Side-chain replacements in a nanobody against a bacterial HEPN domain

Target sequence: MKKQAKAWLNSARDDLGVVEEIINRDDLTHMVAFHCQQAVEKSFKAVLEEYEQAVPRVHDLITLRHQIEKYIRLEVESDLLNQLNELYIDARYPSDFGLLPGGKPPKELAQKMHHLARKICETIEQS

Starting nanobody (VHH) sequence: DVQLVESGGGLVQPGGSLRLSCAASESIAGWSILAWYRQGPGEQRELVAVIKDDGIALYADSVKGRFTISRDNAKNMVYLLMSNLRPEDTAVYYCNRVSKTPWGQGTQVTVSS

Predicted complex (target, then binder):
Amino acid sequence: MKKQAKAWLNSARDDLGVVEEIINRDDLTHMVAFHCQQAVEKSFKAVLEEYEQAVPRVHDLITLRHQIEKYIRLEVESDLLNQLNELYIDARYPSDFGLLPGGKPPKELAQKMHHLARKICETIEQS
Amino acid sequence: DVQLVESGGGLVQPGGSLRLSCAASESIAGWSILAWYRQGPGEQRELVAVIKDDGIALYADSVKGRFTISRDNAKNMVYLLMSNLRPEDTAVYYCNRVSKTPWGQGTQVTVSS
């Protein structure tokens, strides 16, 4: 694995470190979602760094997933990936999250996002 | 070893403001995530604010709208601007690279009449 591809994965692990520290905080589920998205985005960019010359400056997980599909096989729940993608956009603009009551994901959804992000990162590290 | 030194705490009345500073012993430019934590009496240390290397900041609900985290990579500094302080904000405040570096001594903030 190229040095820069490994750097993307190390940075993804930093975001997962935040998630693991706060996953049980009901008041921080918006941070869980944000950092899970970042971990997934960086994991996808690690694949692009490994197999292509340039990594795009995009945050859209759907776009990135389509670009990596020719290099690796990932089993990804599309609805959950879409939800994660949308919550990242909301977090960048300091406003209430528009997807859920109270402006943030419920704890159960945040835990599913964490599982998804960890699984994606692990799959890419092993490939 | 990386060292983080917190400062700027003190005694302040409810509604007051303080600016906390955190000085790093090495360059923070390559650090993707920095955070402020606080620990009240008899409580566990809890994360209250996060700042990314691209400047995006996130906050716990209890401090959102009142606290502002910032970083100055050129000066190797992290800041927490606290306004409209409440008695429940009383704690020792710490900065860290999300528990990746040894904890500093922290800086005491006391909000009391």
């Amino acid at each position: 694995m190229k040095k820069q591809a490994k750097a993307w994965l190390n940075s993804a692990r930093d975001d997962l470190g935040v998630v693991e520290e706060i996953i049980n905080r009901d008041d921080l589920t918006h941070m869980v979602a944000f950092h899970c998205q970042q971990a997934v985005e960086k994991s996808f960019k690690a694949v692009l760094e490994e197999y292509e010359q340039a990594v795009p400056r995009v945050h859209d997980l759907i776009t990135l997933r389509h670009q990596i599909e020719k290099y690796i096989r990932l089993e990804v729940e599309s609805d959950l990936l879409n939800q994660l993608n949308e919550l990242y956009i909301d977090a960048r603009y300091p406003s209430d999250f528009g997807l859920l009551p109270g402006g943030k994901p419920p704890k159960e959804l945040a835990q599913k996002m964490h599982h998804l992000a960890r699984k994606i990162c692990e799959t890419i590290e092993q490939s | 070893d990386v060292q983080l030194v917190e400062s700027g705490g003190g005694l302040v009345q409810p509604g007051g403001s303080l600016r906390l500073s955190c000085a790093a012993s090495e360059s923070i430019a390559g650090w993707s995530i920095l955070a402020w934590y606080r620990q009240g009496p008899g409580e566990q240390r809890e994360l209250v604010a996060v700042i990314k290397d691209d400047g995006i900041a996130l906050y716990a609900d209890s401090v959102k709208g009142r606290f502002t985290i910032s970083r100055d990579n050129a000066k190797n500094m992290v800041y927490l601007l606290m306004s409209n302080l409440r008695p429940e904000d009383t704690a020792v405040y710490y900065c860290n690279r999300v528990s990746k570096t040894p904890w500093g001594q922290g800086t005491q903030v006391t909000v009391s009449s």

The target was a bacterial HEPN domain-containing protein. The site was largely helical, with an acidic stretch (Asp14, Asp15, Glu21), hydrophobic side chains (Val18, Ile22, Met31, Phe34) and several basic residues (Arg25, Arg92, Lys104). Numbering runs sequentially along each chain and follows no antibody scheme. All structures and binding changes here were predicted by a computational model, and none was measured.

The starting nanobody met the acidic stretch with Ser32 and Ile33 of CDR1, Ser99 and Lys100 of CDR3, and Lys52 of CDR2. Its Val50, Ile56 and Leu58, also in CDR2, covered the target's Met31 and Phe34, while the framework contributed Tyr37, Glu46, Leu47 and Asp61. Each trial made replacements in the best design so far and was compared with it.

Trial 1 made the CDR3 replacement Ser99→Glu, which was computed to be strongly unfavorable. The serine had formed a hydrogen bond with the target's Glu21. The variant could not be placed reliably on the target, so its contacts were unknown, but putting one carboxylate beside another would plausibly have turned that bond into a repulsion.

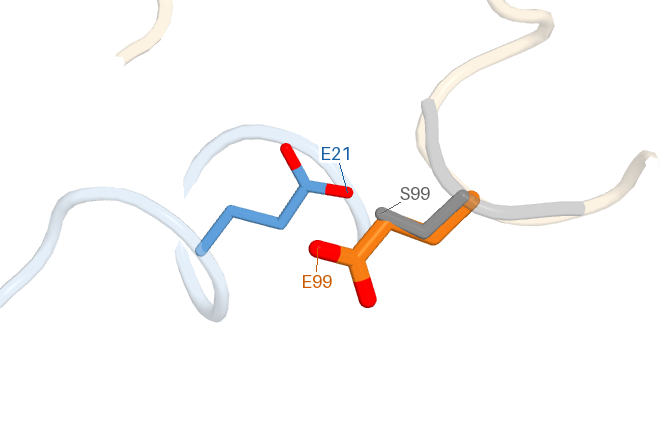
Ser99→Glu near the target's Glu21, with the old side chain in gray, the new one in orange and target residues in blue, as in all the close-ups. These views use one predicted model apiece and draw its polar contacts as dashes; the text counts only contacts that most of the models share.

Trial 2 combined Ile33→Leu in CDR1 with Leu58→Glu in CDR2, and the pair scored far below the starting design. Ile33 had rested against the target's Asp14, Asp15 and Val18, and Leu58 against Met31 and Phe34. No dependable binding arrangement emerged. Burying a charge against hydrophobic residues is usually costly, although the change in shape at position 33 could also have contributed.

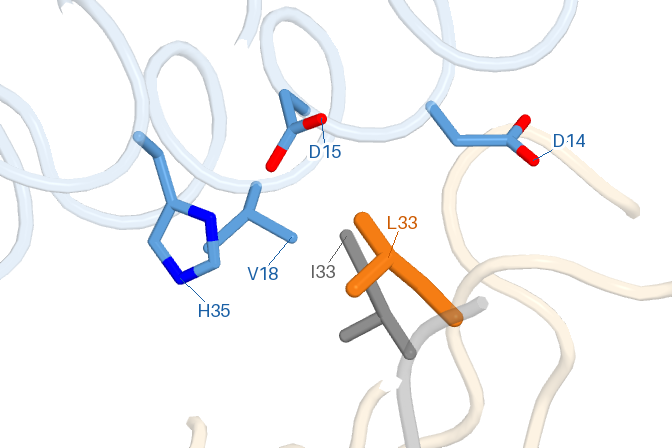
Ile33→Leu beside the target's Asp14, Asp15, Val18 and His35.

In trial 3, Ser32→Gln and Leu58→Tyr were together expected to hurt binding severely. The model again gave no trustworthy complex. Both side chains grew, one where serine had hydrogen-bonded to the target's Asp14 and the other where leucine had lain against Met31 and Phe34, so crowding at either place was possible.

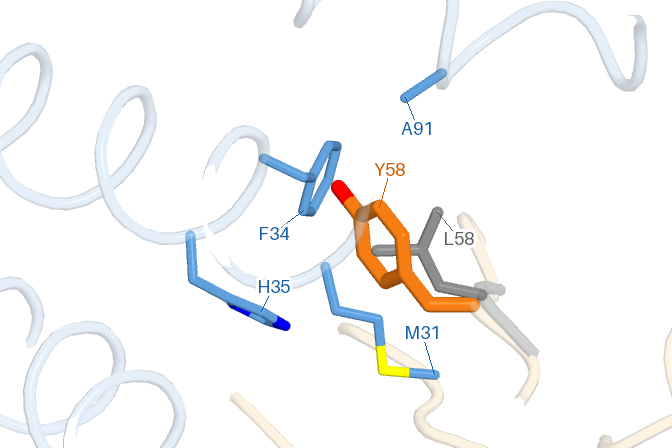
Leu58→Tyr, with the variant laid onto the earlier design's pose, near the target's Met31, Phe34, His35 and Ala91.

With Lys52→Gln in CDR2 and Lys100→Arg in CDR3, trial 4 made the modelled interaction stronger. Lys52 had formed a salt bridge with the target's Asp15, but had also sat close to the positive charge of Lys42. Glutamine gave up the bridge, stayed against Phe34 and hydrogen-bonded to Gln38, while Arg100 preserved the salt bridge to Asp14. Relief of charge repulsion was a reasonable explanation, though neither replacement was tested alone. Both were carried forward.

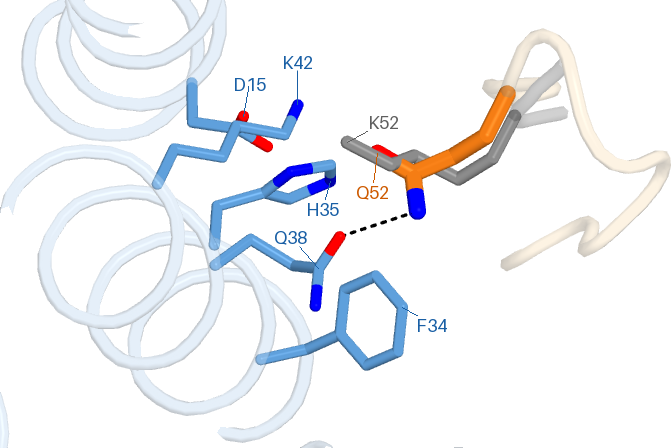
Lys52→Gln among the target's Asp15, Phe34, Gln38 and Lys42.

Trial 5 paired Leu58→Lys with Val98→Ile in CDR3 and scored far below the best design so far. Leu58 had been touching the target's Met31, Phe34 and Ala91, and Val98 had been touching Val18. The variant's position was too uncertain to read contacts from. A lysine charge probably suited the hydrophobic patch poorly, but its effect could not be separated from that of the larger residue at 98.

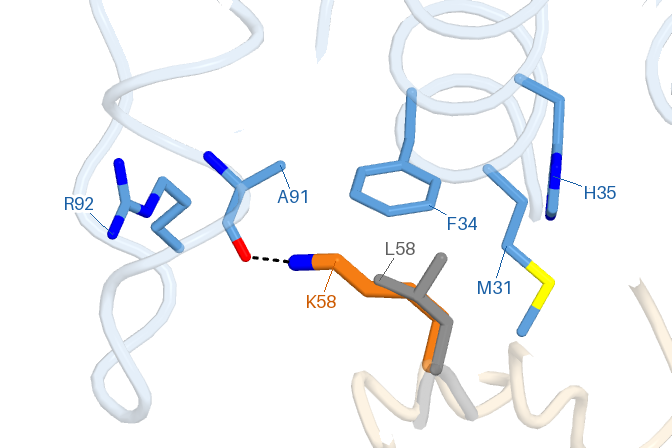
Leu58→Lys near the target's Met31, Phe34, Ala91 and Arg92.

Leu58→Phe, the sole replacement in trial 6, was computed to be unfavorable. The ring retained leucine's partners on the target and added His30, and the binder's Ser32 and Gln52 gained hydrogen bonds. However, framework Leu47 lost its contacts with the target's Ile22, Met31 and Arg25. The larger side chain may have shifted the nanobody, gaining contact locally at the expense of the fit nearby.

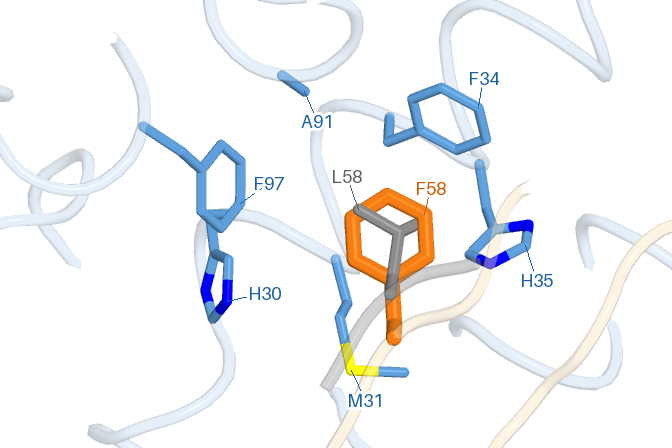
Leu58→Phe beside the target's His30, Met31, Phe34 and Ala91.

Trial 7 introduced Val50→Ser and Tyr59→Ile, both in CDR2, and the modelled interaction became much weaker, with no reliable placement of the binder. Val50 had only grazed the target's His35, and Tyr59 had bonded to His30 through the backbone. These contacts did little to explain so large a loss. The two side chains may have helped support the nanobody's own structure.

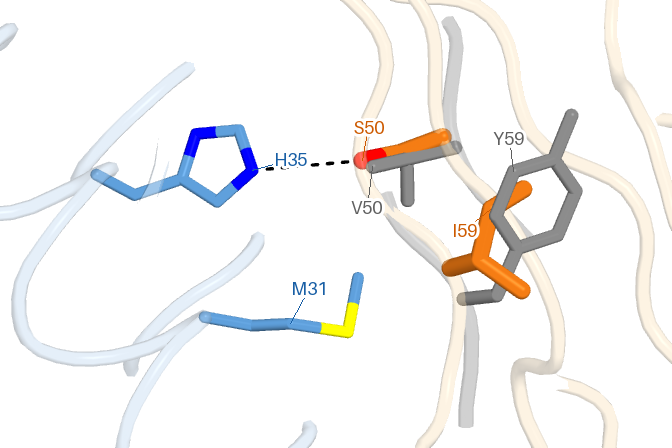
Tyr59→Ile and Val50→Ser near the target's Met31 and His35.

The replacements in trial 8, Ile33→Val and Leu58→Asn, were expected to hurt. Valine still reached the target's Asp14 and Val18 but no longer Asp15, and asparagine kept Met31 while losing Phe34 and Ala91. The binder's Leu47 also came away from Ile22. New polar contacts elsewhere, including a salt bridge from the binder's Arg97 to Asp14, apparently did not make up for the reduced packing.

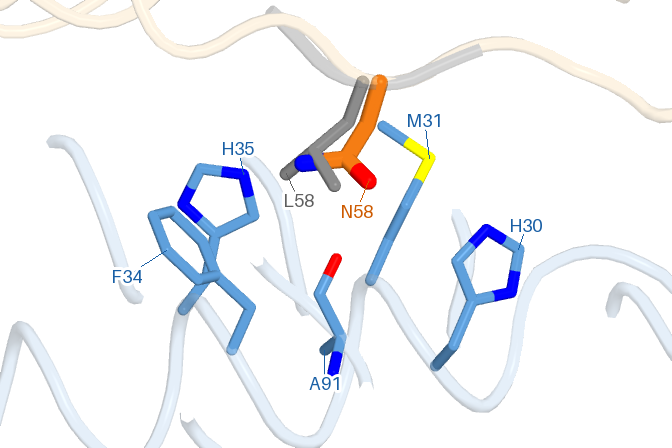
Leu58→Asn beside the target's Met31, Phe34 and Ala91.

Trial 9 changed only Ser32→Asn, which scored above the best design so far. Serine had hydrogen-bonded to the target's Asp14, and asparagine bonded to both Asp14 and Ser11. An amide reaches a little farther than a serine hydroxyl and offers separate donor and acceptor groups, which likely let it span these neighbors on successive turns of the helix. Asn32 was kept.

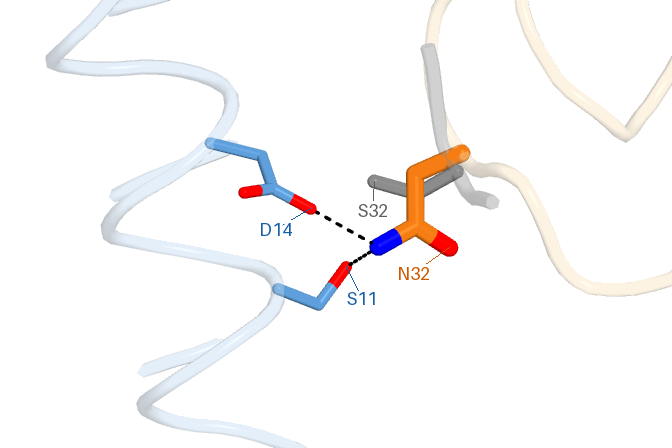
Ser32→Asn with the target's Ser11 and Asp14.

In trial 10, Leu58→Trp left the modelled interaction weaker. The indole touched the target's Val18, Ile22, Leu28 and Met31 and hydrogen-bonded to His35, but no longer met Phe34. Around it, the binder's Leu47 lost Met31, Ile56 lost Phe34, and Tyr59 lost its backbone bond to His30. The binder's Asp61 also came near the like-charged Asp27 of the target. As with phenylalanine, a large ring seemed to displace its neighbors.

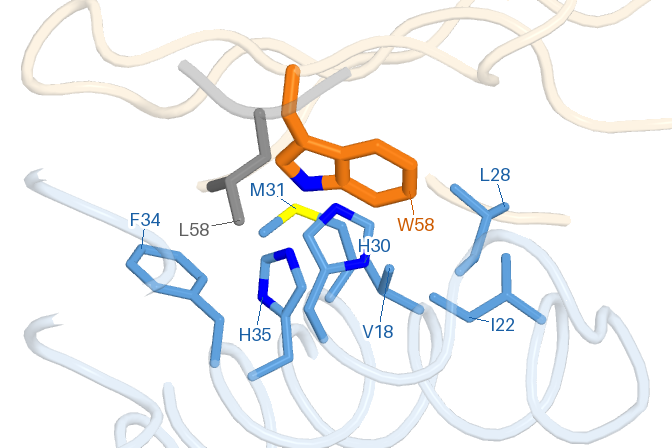
Leu58→Trp among the target's Val18, Ile22, Leu28, Met31 and His35.

Trial 11 joined Leu58→Phe to Tyr59→Trp, a combination computed to be highly unfavorable. Phe58 again lay against the target's His30, Met31, Phe34 and Ala91, and the binder's Leu47 again lost Met31. Trp59 only brushed the surface, without the backbone bond to His30. The drop was larger than for phenylalanine alone, suggesting an added cost at 59, although the two trials began from different designs.

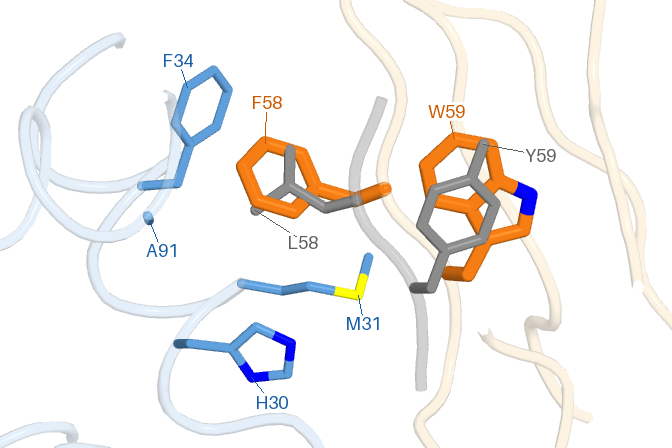
Leu58→Phe and Tyr59→Trp near the target's His30, Met31, Phe34 and Ala91.

Leu58→His and Arg100→Ser, made together in trial 12, scored far below the best design so far. Histidine maintained contact with the target's Met31 and Phe34 and reached Ala91. Serine, short and uncharged, could not replace the salt bridge to Asp14, and the binder's neighboring Ser99 lost its bond to Glu21. Loosening CDR3 from the acidic stretch was a plausible cause, though the polar ring at 58 may have shared the cost.

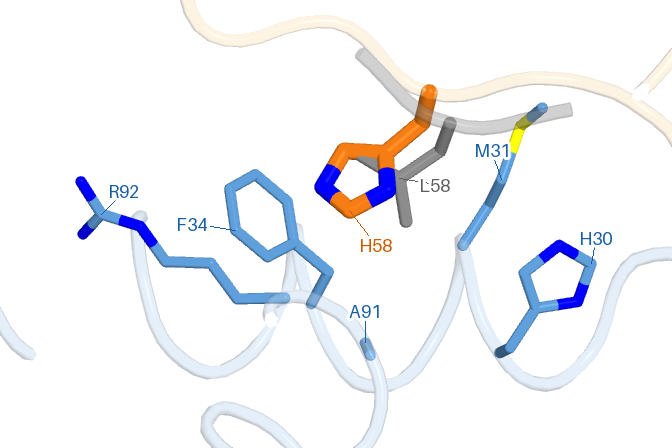
Leu58→His beside the target's Met31, Phe34, Ala91 and Arg92.

Trial 13 tested Ala29→Ser in CDR1 with Leu58→Ile, and the result was computed to be unfavorable. Neither residue at 29 touched the target consistently. Isoleucine held on to Met31 and Phe34 and added His30. Despite some gains elsewhere, the binder's Asn32 lost its bond to Ser11 and Ile56 lost contact with Arg92. Moving the side-chain branch may have altered the fit, but an indirect effect of Ser29 remained possible.

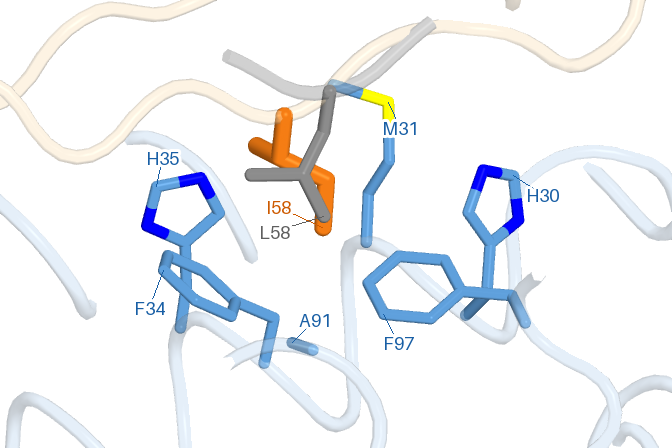
Leu58→Ile beside the target's His30, Met31 and Phe34.

In trial 14, Ile33→Tyr alone was expected to hurt greatly. Isoleucine had fitted against the target's Asp14, Asp15 and Val18, whereas the tyrosine variant yielded no credible complex. A long, rigid ring probably could not fit where a compact side chain had met the helix.

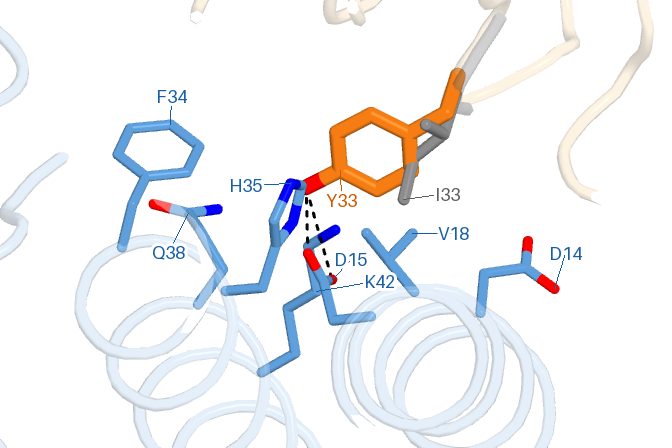
Ile33→Tyr near the target's Asp14, Asp15, Val18 and Phe34.

Trial 15 made Ile56→Phe in CDR2 and Arg100→Lys in CDR3, and the modelled interaction grew stronger. Phenylalanine kept isoleucine's contacts with the target's Phe34 and Arg92 and extended to Ala91. An aromatic ring can lie well against both another ring and an arginine side chain. Lysine, the original residue at 100, preserved the salt bridge to Asp14 and also rested against that residue. Either replacement could have supplied the gain, and both were retained.

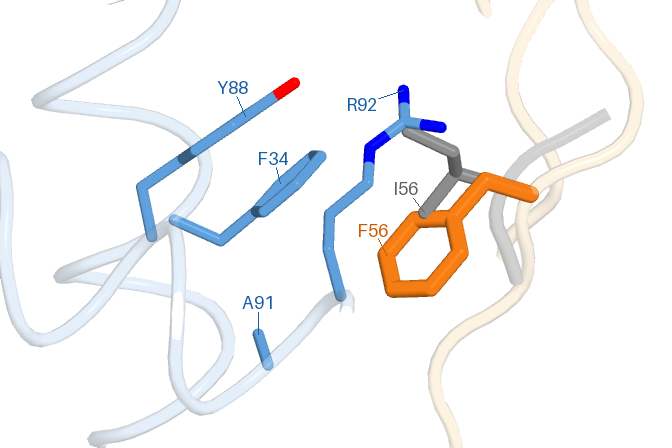
Ile56→Phe beside the target's Phe34, Ala91 and Arg92.

With Ile33→Leu and Val98→Ser, trial 16 scored far below the best design so far. Leucine touched the same target residues as isoleucine. Serine left Val18, touching Gly17 and bonding to the backbone of Asp14 instead. The binder's Val50 lost Met31, while its Arg97 gained a salt bridge to Asp14. Trading hydrophobic contacts for polar ones may have been costly, though leucine's different shape could also have mattered.

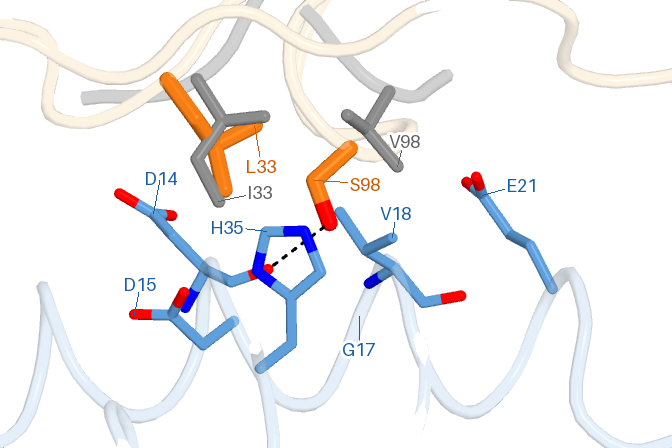
Ile33→Leu and Val98→Ser near the target's Asp14, Asp15, Gly17 and Val18.

Trial 17 combined Asn32→Tyr with Lys100→Arg and was computed to be very unfavorable. Tyrosine lay along the target's Asp14 and Asp15 and hydrogen-bonded to Asp15 and Lys42, giving up asparagine's bonds to Ser11 and Asp14. Arginine kept the salt bridge to Asp14 without lysine's close packing. Since Arg100 had been part of an earlier improvement, tyrosine was the likelier cause, but this trial did not isolate it.

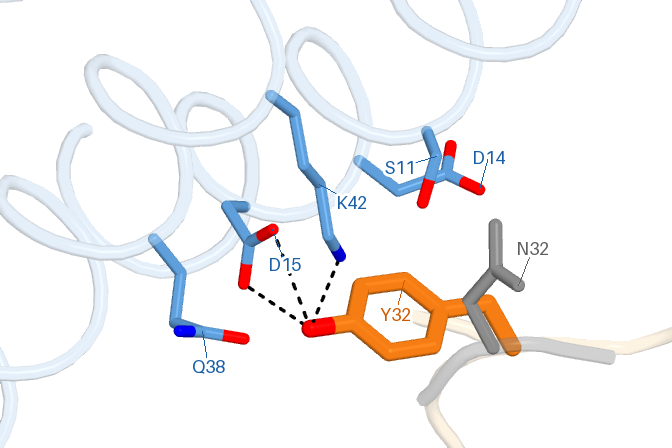
Asn32→Tyr among the target's Ser11, Asp14, Asp15 and Lys42.

Val98→Ile was made by itself in trial 18, and the modelled interaction weakened. Isoleucine still touched the target's Val18 and added Gly17, but the binder's Lys100 lost its salt bridge to Asp14 and Val50 lost Met31. A single extra methylene group may have been enough to push CDR3 out of position.

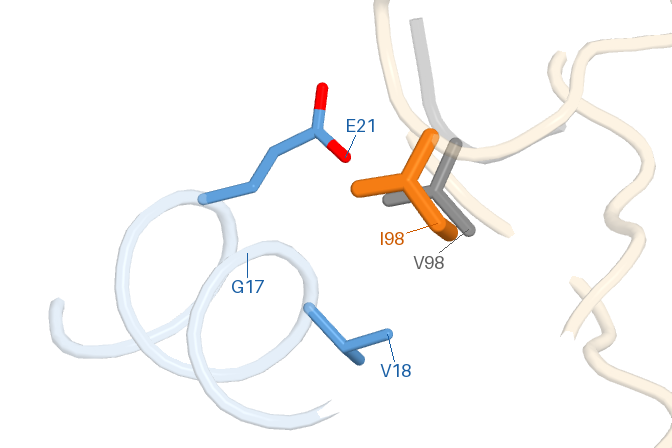
Val98→Ile beside the target's Gly17, Val18 and Glu21.

The best design overall came from trial 15. It differed from the start by Ser32→Asn, Lys52→Gln and Ile56→Phe, with position 100 back at lysine. Its predicted binding was far stronger than that of the starting design, and its interface was modelled with confidence.

Final nanobody sequence: DVQLVESGGGLVQPGGSLRLSCAASESIAGWNILAWYRQGPGEQRELVAVIQDDGFALYADSVKGRFTISRDNAKNMVYLLMSNLRPEDTAVYYCNRVSKTPWGQGTQVTVSS

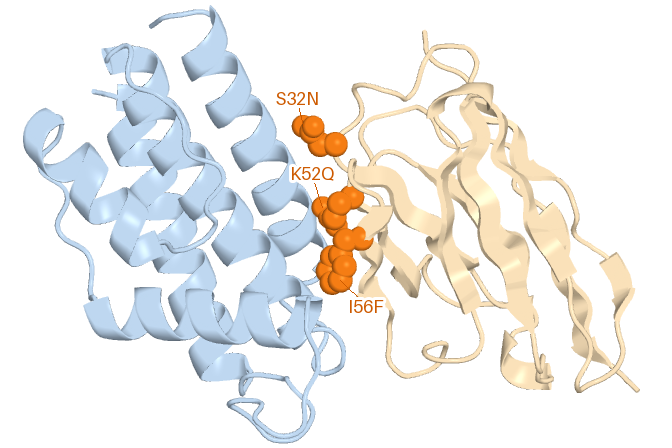
The whole final complex, with the target in pale blue, the binder in pale orange and the side chains that differ from the start as orange spheres.

Along the target's acidic stretch, the predictions favored a small amide at binder position 32 to span Ser11 and Asp14, a positive side chain at 100 to pair with Asp14, and neutral hydrogen-bond donors, Ser99 and Tyr37, facing Glu21. Neutral glutamine at 52, near the target's Lys42, belonged to the favored design too. Salt bridges from the binder's Glu46, Asp54 and Asp61 to the target's Arg25, Arg92 and Lys104, respectively, completed the polar contacts, though these positions were never varied.

On the hydrophobic surface, the predictions favored closely sized side chains: Ile33 and Val98 against the target's Val18, and Leu58 against Met31 and Phe34, supported by Leu47 and Val50. Every variant that replaced Leu58 scored lower, as did both that replaced Tyr59, although most carried a second change. Position 56 had room for an aromatic ring beside the target's Phe34, Ala91 and Arg92. The changes to avoid, by these predictions, were a negative charge facing Glu21, large rings at 33 or 58, extra bulk at 98 and, less certainly, a large residue at 32, polar residues in the hydrophobic positions or loss of the charge at 100.